# A Nanobody at the Helix and Strand Surface of SepF

How does a binder cover a greasy patch when polar and charged groups crowd its edges? Hydrophobic side chains gain from burial, while polar ones give up water and need a partner in return. That was the problem posed by this site on the cell division protein SepF, from a Candidatus Aenigmatarchaeota archaeon.

The target sequence: MGIFDVFKGKKSSEDSVEFPEEEKTKERMHIRIESIGGLGDVERVASYVKQGNIILIKVKDLQKNDVGLFQTCLQKMKRLTTQFNWDMVALPEGYVLVTPSFARIERPEE

The starting nanobody: DVQLQASGGGSVQAGGSLRLSCVASQNVVRDYIMGWYRQVPGSQRERVALIFGDFINYAGSVEGRFTISRDNAKNSIYLQMNNLKPEDSAVYYCRASLGGDYWGQGTQVTVSS

Modelled complex:
């Protein structure tokens, strides 16, 4: 019965393959909290979304300080979401959520 | 492509009340910046009230007297106008803006002293 591919043992490491720890090799996706005070901030936030970040935008202060600029900034952000196939939704407490194309924001039914 | 129909205008004496309604032909009221604007002939339209998510904004001249609200199920917004003054006389327009920019045709409000 000389089947000993005895040399296979050198690394019978079936064990040496290791373990598992876990999945720490994958970087976490980032969710950024940002504020917008003008059109330059829209471009900055858009660059973060292009990098694959989910962005939570606080718009309450902009709306109080300059409602016209608030509208212009949100309209520009919405055009970018259409252009790049992102998603965008208003949230309670004066926030807007923007997600990159791999994430879809599910709305409650109704 | 979105049609907005404003209604509820009319004549009222100072101190009176009116309620304006605006119905949208598509489901935009939930997600758009919705608002009421008014215009006296010869002037630019001025913002009266806006609603977006939970945020509501009023022009200072109407704060405390006017209340904007919405009903997502009816795809409508409203403007309750109390304690009306002659300077509130104008054509009132509703607006839906965010994914587009759409205006209603307006409804006249006339407040006599």
């Amino acid at each position: 019965m000389g089947i000993f591919d005895v040399f296979k043992g050198k690394k019978s490491s079936e064990d040496s393959v290791e373990f598992p720890e876990e999945e720490k090799t994958k970087e976490r996706m980032h969710i950024r909290i940002e504020s917008i005070g003008g059109l330059g901030d829209v471009e900055r936030v858009a660059s973060y979304v292009k990098q694959g970040n989910i962005i939570l935008i606080k718009v309450k202060d902009l709306q109080k300080n300059d409602v016209g600029l608030f509208q212009t900034c949100l309209q520009k952000m919405k055009r970018l979401t259409t252009q790049f196939n992102w998603d965008m939704v208003a949230l309670p407490e004066g926030y807007v959520l923007v997600t990159p194309s791999f994430a879809r924001i599910e709305r409650p039914e109704e | 492509d979105v049609q907005l129909q404003a209604s509820g205008g009319g004549s009222v004496q100072a101190g009176g009340s009116l309620r304006l309604s605006c119905v949208a032909s598509q489901n935009v009221v939930r997600d758009y910046i919705m608002g009421w604007y008014r215009q006296v002939p010869g002037s630019q339209r001025e913002r009266v009230a806006l609603i977006f998510g939970d945020f509501i904004n009023y022009a200072g001249s109407v704060e405390g007297r006017f209340t904007i609200s919405r009903d997502n199920a009816k795809n409508s917004i409203y403007l309750q106008m109390n304690n009306l003054k002659p300077e509130d006389s104008a054509v009132y327009y509703c607006r839906a803006s965010l994914g587009g920019d759409y205006w209603g045709q307006g409804t006249q409000v006339t407040v006599s002293s």

Every structure and every effect on binding described here was computed, and none was measured. Residues are numbered sequentially along each chain, without an antibody numbering scheme. Each mutant carried one swap and was compared with the parent sequence, meaning the best design up to that point.

## CDR1 and the target's Arg107

With D31W, predicted affinity fell sharply. The binder's Asp31 had formed a salt bridge with Arg107, in a target loop, and the tryptophan mutant could not be placed reliably. Losing the charge and adding a bulky ring may both have hurt.

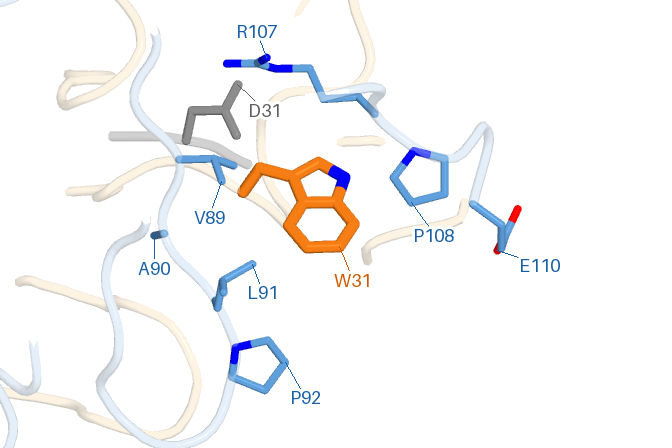
D31W near the target's Ala90, Pro92 and Arg107, with the old side chain in gray, the new one in orange and target residues in blue. Here and below, any dashes link polar atoms that lie close in one sampled model; only those that persist from model to model count as bonds in the text.

## CDR3 and the framework side of the helix

S97R was predicted to be neutral. Ser97, in CDR3, only grazed the target's helical Gln71 and Gln75, whereas arginine hydrogen-bonded to Gln75. The bond may have just repaid the cost of desolvating and ordering a long side chain.

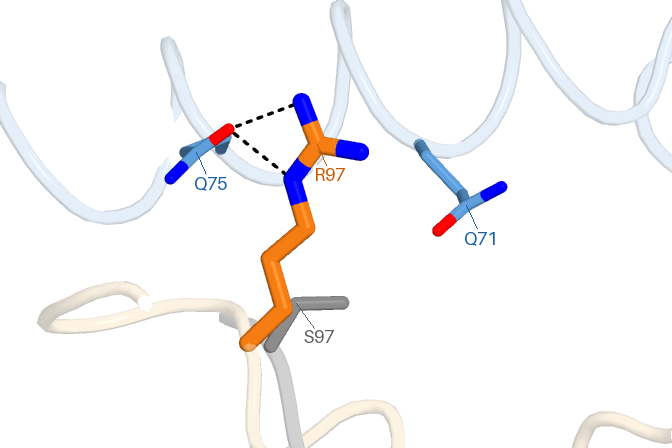
S97R beside the target's Gln71 and Gln75.

Predicted affinity fell with L98E. Leu98 of CDR3 had rested against the target's Leu74 and Lys78. Glutamate instead hydrogen-bonded to Thr82 through side chain and backbone, and the pose shifted.

The binder's Asp31 gained a backbone hydrogen bond to Lys78, its Arg47 bonded to Gln71, and its Ile33 moved from Gln71 to Gln75. Meanwhile its Phe52 lost the target's Phe70 and Val96. The new polar contacts apparently did not make up for the lost hydrophobic ones.

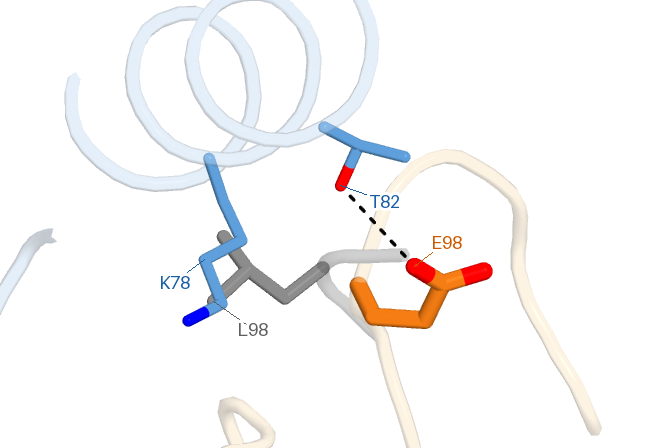
L98E with the target's Lys78 and Thr82, the old binder overlaid on the new pose.

L98I was predicted to be strongly deleterious. Leucine's contacts with Leu74 and Lys78 gave way to an uncertain binding mode. Isoleucine is just as greasy but branches closer to the backbone, so shape probably mattered here.

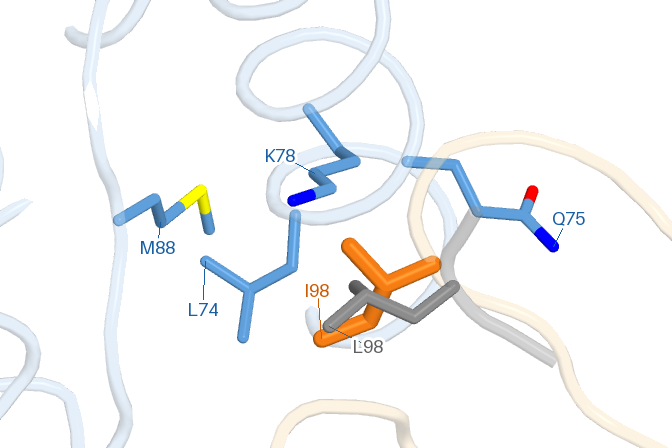
L98I among the target's Leu74, Gln75, Lys78 and Met88.

## CDR2 across helix, strand and loop

L50F lowered predicted affinity. The binder's Leu50 had lain against Val67 and Gln71 on the target helix, and phenylalanine yielded no dependable arrangement. A rigid ring may have been too large for that space.

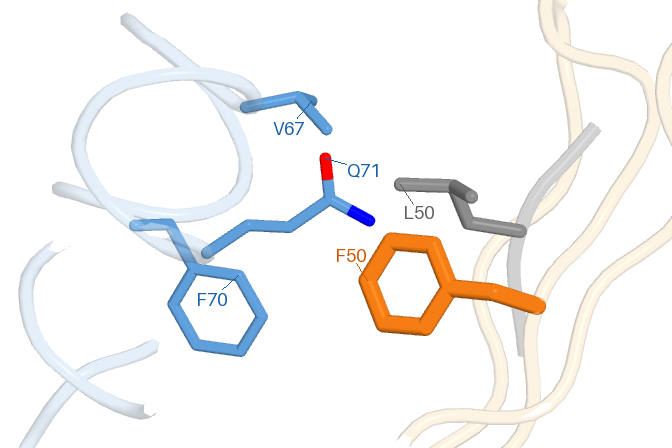
L50F facing the target's Val67, Phe70 and Gln71.

For D54K, the prediction was a steep loss of affinity. The binder's Asp54 touched the target's Pro92 and sat near Glu93, a like charge. Reversing the charge might have relieved repulsion, yet the lysine mutant found no convincing pose. Something beyond simple charge pairing seemed to govern this position.

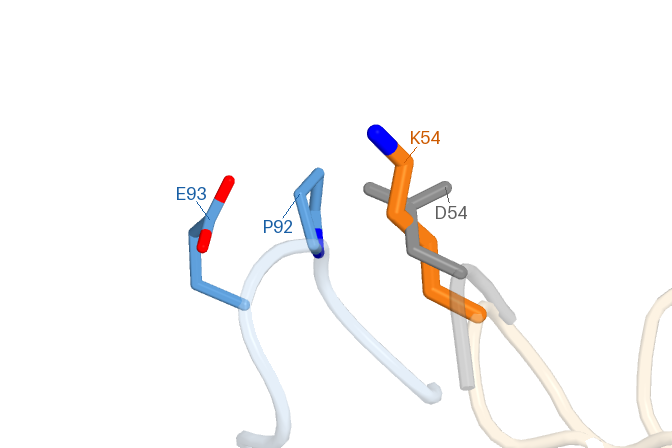
D54K next to the target's Pro92 and Glu93.

G53Y was predicted to be highly deleterious. The binder's Gly53 only brushed Ala90 on a target strand, and with tyrosine the complex could not be modelled with confidence. Glycine may have allowed a close approach, or a backbone turn that larger residues resist.

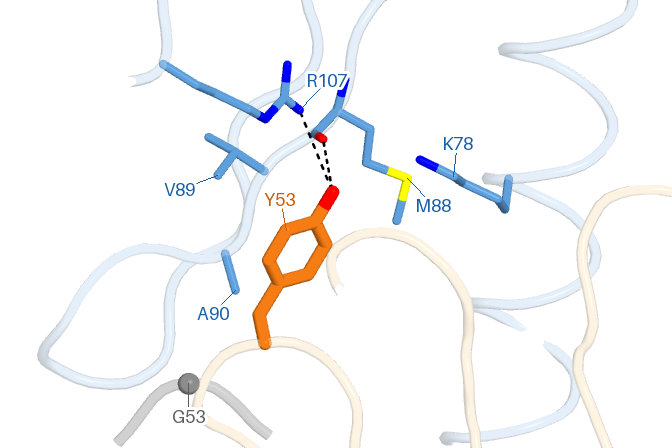
G53Y near the target's Met88, Val89 and Ala90.

Predicted affinity rose with F55Q. The binder's Phe55 had leaned on the target's Gln63, while glutamine settled against Lys60 and the loop residue Gly94. A flexible, polar side chain plausibly suited this polar edge better than an aromatic ring. Gln55 became part of the parent sequence.

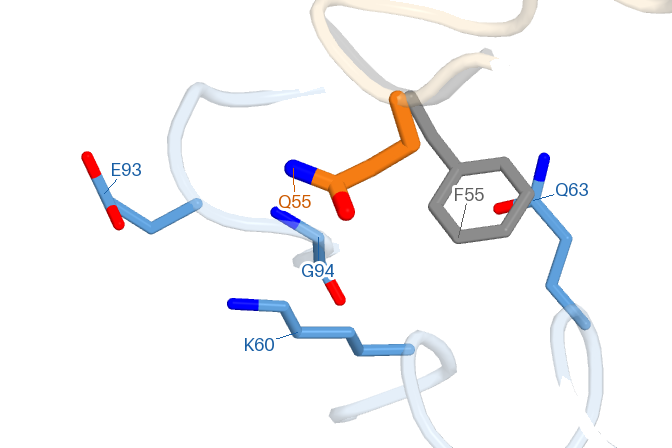
F55Q among the target's Lys60, Gln63, Glu93 and Gly94.

## CDR1 and the target's C-terminal loop

D31K brought a large fall in predicted affinity. The swap removed the salt bridge to the target's Arg107, and no trustworthy pose emerged. Placing a positive charge opposite arginine was the likely cause.

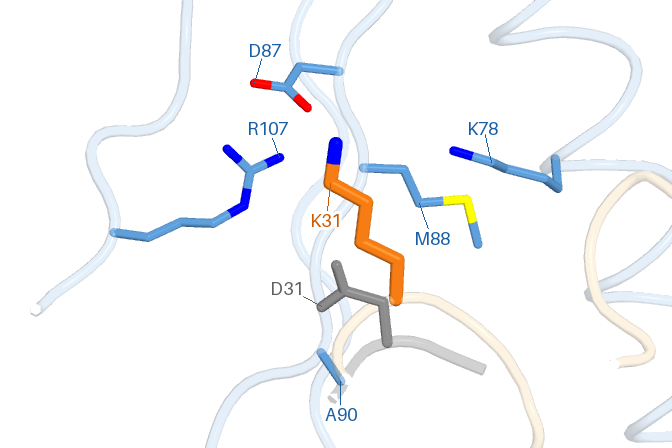
D31K near the target's Lys78, Asp87 and Arg107.

D31E was predicted to be beneficial. Glutamate kept the salt bridge to Arg107, and the binder's Arg30 no longer sat close to that same positive residue. The binder's Gln55 also picked up contact with Gln63. Together with the tryptophan and lysine mutants, this suggested a need for an acid, with glutamate's extra reach perhaps easing the geometry. Glu31 was carried forward.

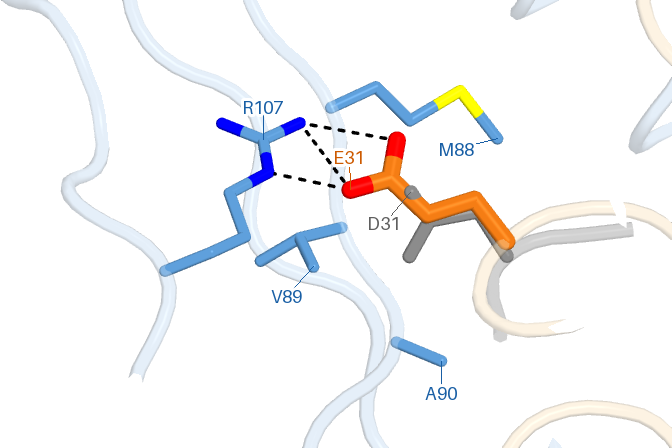
D31E with the target's Val89, Ala90 and Arg107.

R30G was predicted to be deleterious. In the parent sequence, the binder's Arg30 now hydrogen-bonded to the backbone of the target's Pro108, and glycine made no lasting contact. The swap probably cost an anchor and may also have loosened CDR1.

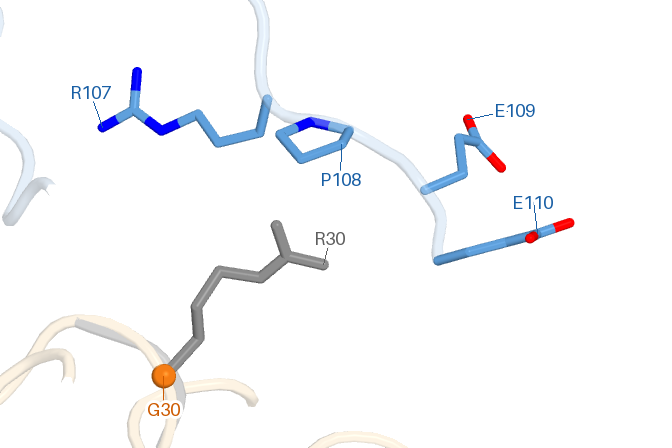
R30G alongside the target's Arg107, Pro108, Glu109 and Glu110.

## The Pro92 turn and the Leu74 patch

Predicted affinity dropped heavily with D54Y. By this stage the binder's Asp54, still touching Pro92 and near the charge of Glu93, also hydrogen-bonded to the Glu93 backbone. Tyrosine lay against Leu91 and Pro92 but lacked that bond, which the added nonpolar contact apparently could not replace.

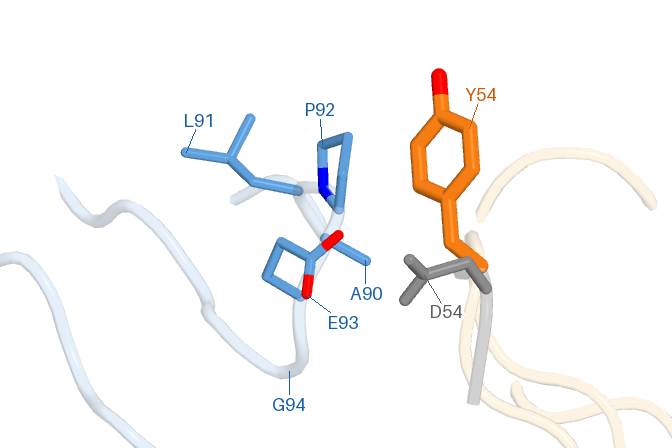
D54Y against the target's Leu91, Pro92 and Glu93.

D54N, too, was predicted to be strongly deleterious. Asparagine removed the like-charge pairing, but it lost the bond to the Glu93 backbone and kept only a glancing contact with Pro92. Since the two side chains are close in size, the carboxylate itself seemed important, perhaps as the stronger hydrogen-bond acceptor.

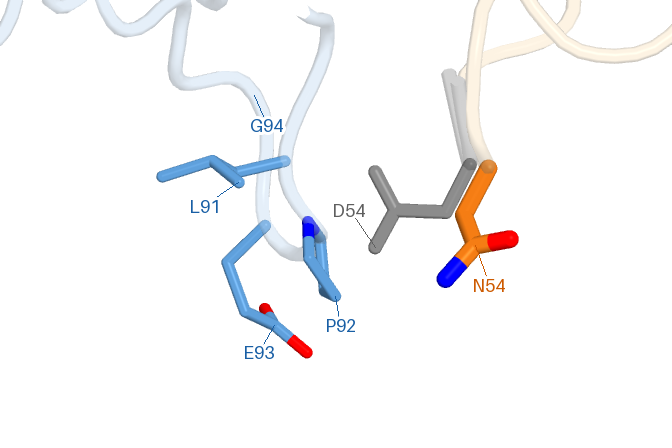
D54N beside the target's Leu91, Pro92, Glu93 and Gly94.

With L98Q, the predicted loss of affinity was severe. The binder's leucine had covered Leu74 and Lys78, whereas the glutamine mutant had no well-defined placement. Alongside the glutamate and isoleucine results, this suggested that the patch needed both leucine's nonpolar character and its shape.

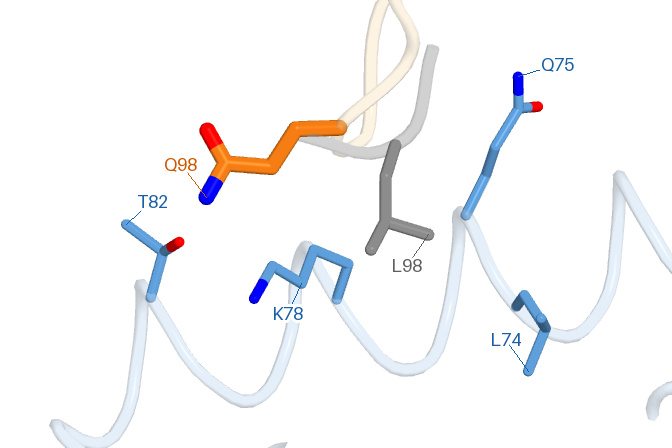
L98Q near the target's Leu74, Gln75, Lys78 and Thr82.

D54F sent predicted affinity far down. Like tyrosine, phenylalanine contacted the target's Leu91 and Pro92 without bonding to the Glu93 backbone. Tyrosine's hydroxyl was therefore unlikely to have been the problem, and the loss of aspartate was the common thread in all the swaps here.

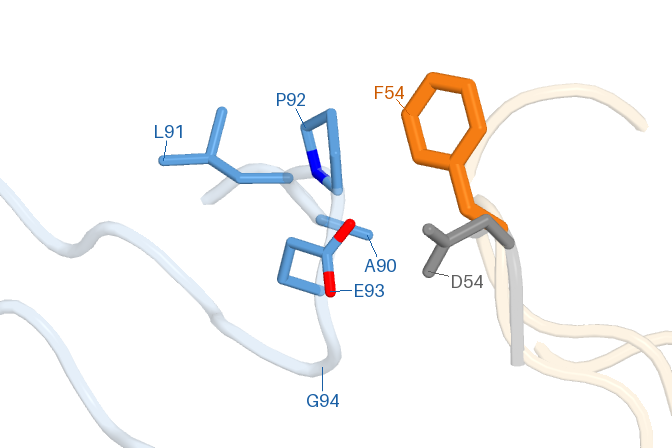
D54F against the target's Leu91, Pro92 and Glu93.

## The helix face at Val67 and Gln71

N57W raised predicted affinity. Both asparagine and tryptophan at this CDR2 position touched the target's Val67, but the broad indole presumably buried more of it. The binder's Arg47 and Ser97 also gained hydrogen bonds to Gln71, while its Gln55 lost contact with Gln63. The benefit may thus have come partly from a small resettling along the helix. Trp57 joined the parent sequence.

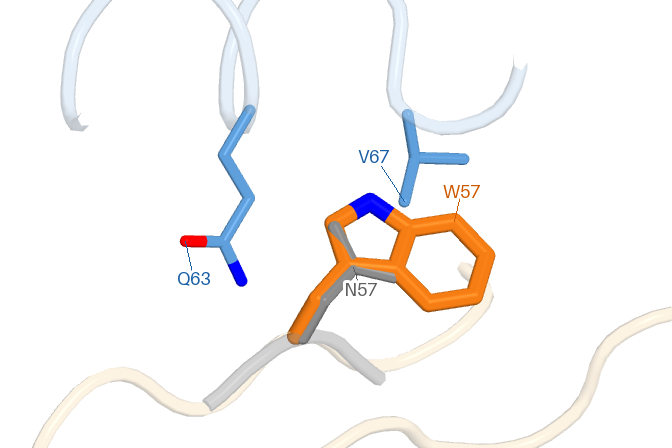
N57W by the target's Gln63 and Val67.

S97D left predicted affinity about level. The binder's Ser97 now hydrogen-bonded to Gln71, and aspartate kept that bond while also touching and bonding to Gln75. As with arginine, desolvating a charge may have offset the extra contact. Serine stayed.

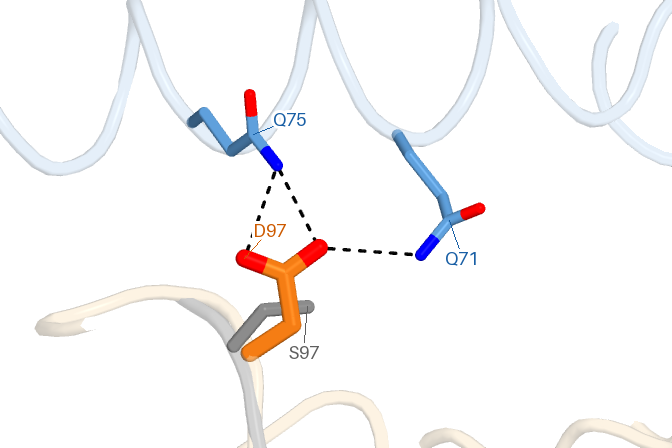
S97D between the target's Gln71 and Gln75.

## The interface as a whole

The best design combined F55Q, D31E and N57W. Its predicted affinity was far above that of the starting nanobody, and its interface was modelled with confidence.

Its sequence: DVQLQASGGGSVQAGGSLRLSCVASQNVVREYIMGWYRQVPGSQRERVALIFGDQIWYAGSVEGRFTISRDNAKNSIYLQMNNLKPEDSAVYYCRASLGGDYWGQGTQVTVSS

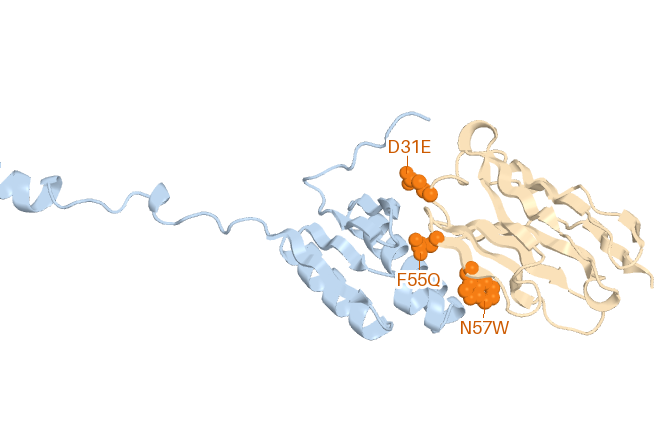
The whole final complex, with the target in pale blue, the binder in pale orange and side chains that differ from the start as orange spheres.

The predictions favored a closely fitted hydrophobic center. The binder's Phe52 covered the target's Phe70, Leu74, Ala90 and Val96, Ile33 lay against Gln71 and Leu74, and the framework residues Tyr37 and Arg47 hydrogen-bonded to Gln71, although none of these was swapped. Among the binder positions that were varied, leucine was preferred at 50 and 98, glycine at 53, and tryptophan at 57, over Val67.

Around that center, the predictions favored specific polar partners on the binder: glutamate at 31 for Arg107, aspartate at 54 for the Glu93 backbone, and glutamine at 55 near Gly94. Arginine was preferred at 30, where it finally reached both the Pro108 backbone and Glu110. Position 97 tolerated either charge without gain.

They argued against aromatic rings at binder positions 31, 50, 53 and 54, a positive charge at 31, and polar or β-branched replacements for Leu98. They also argued against removing Asp54 merely because another acid lay nearby.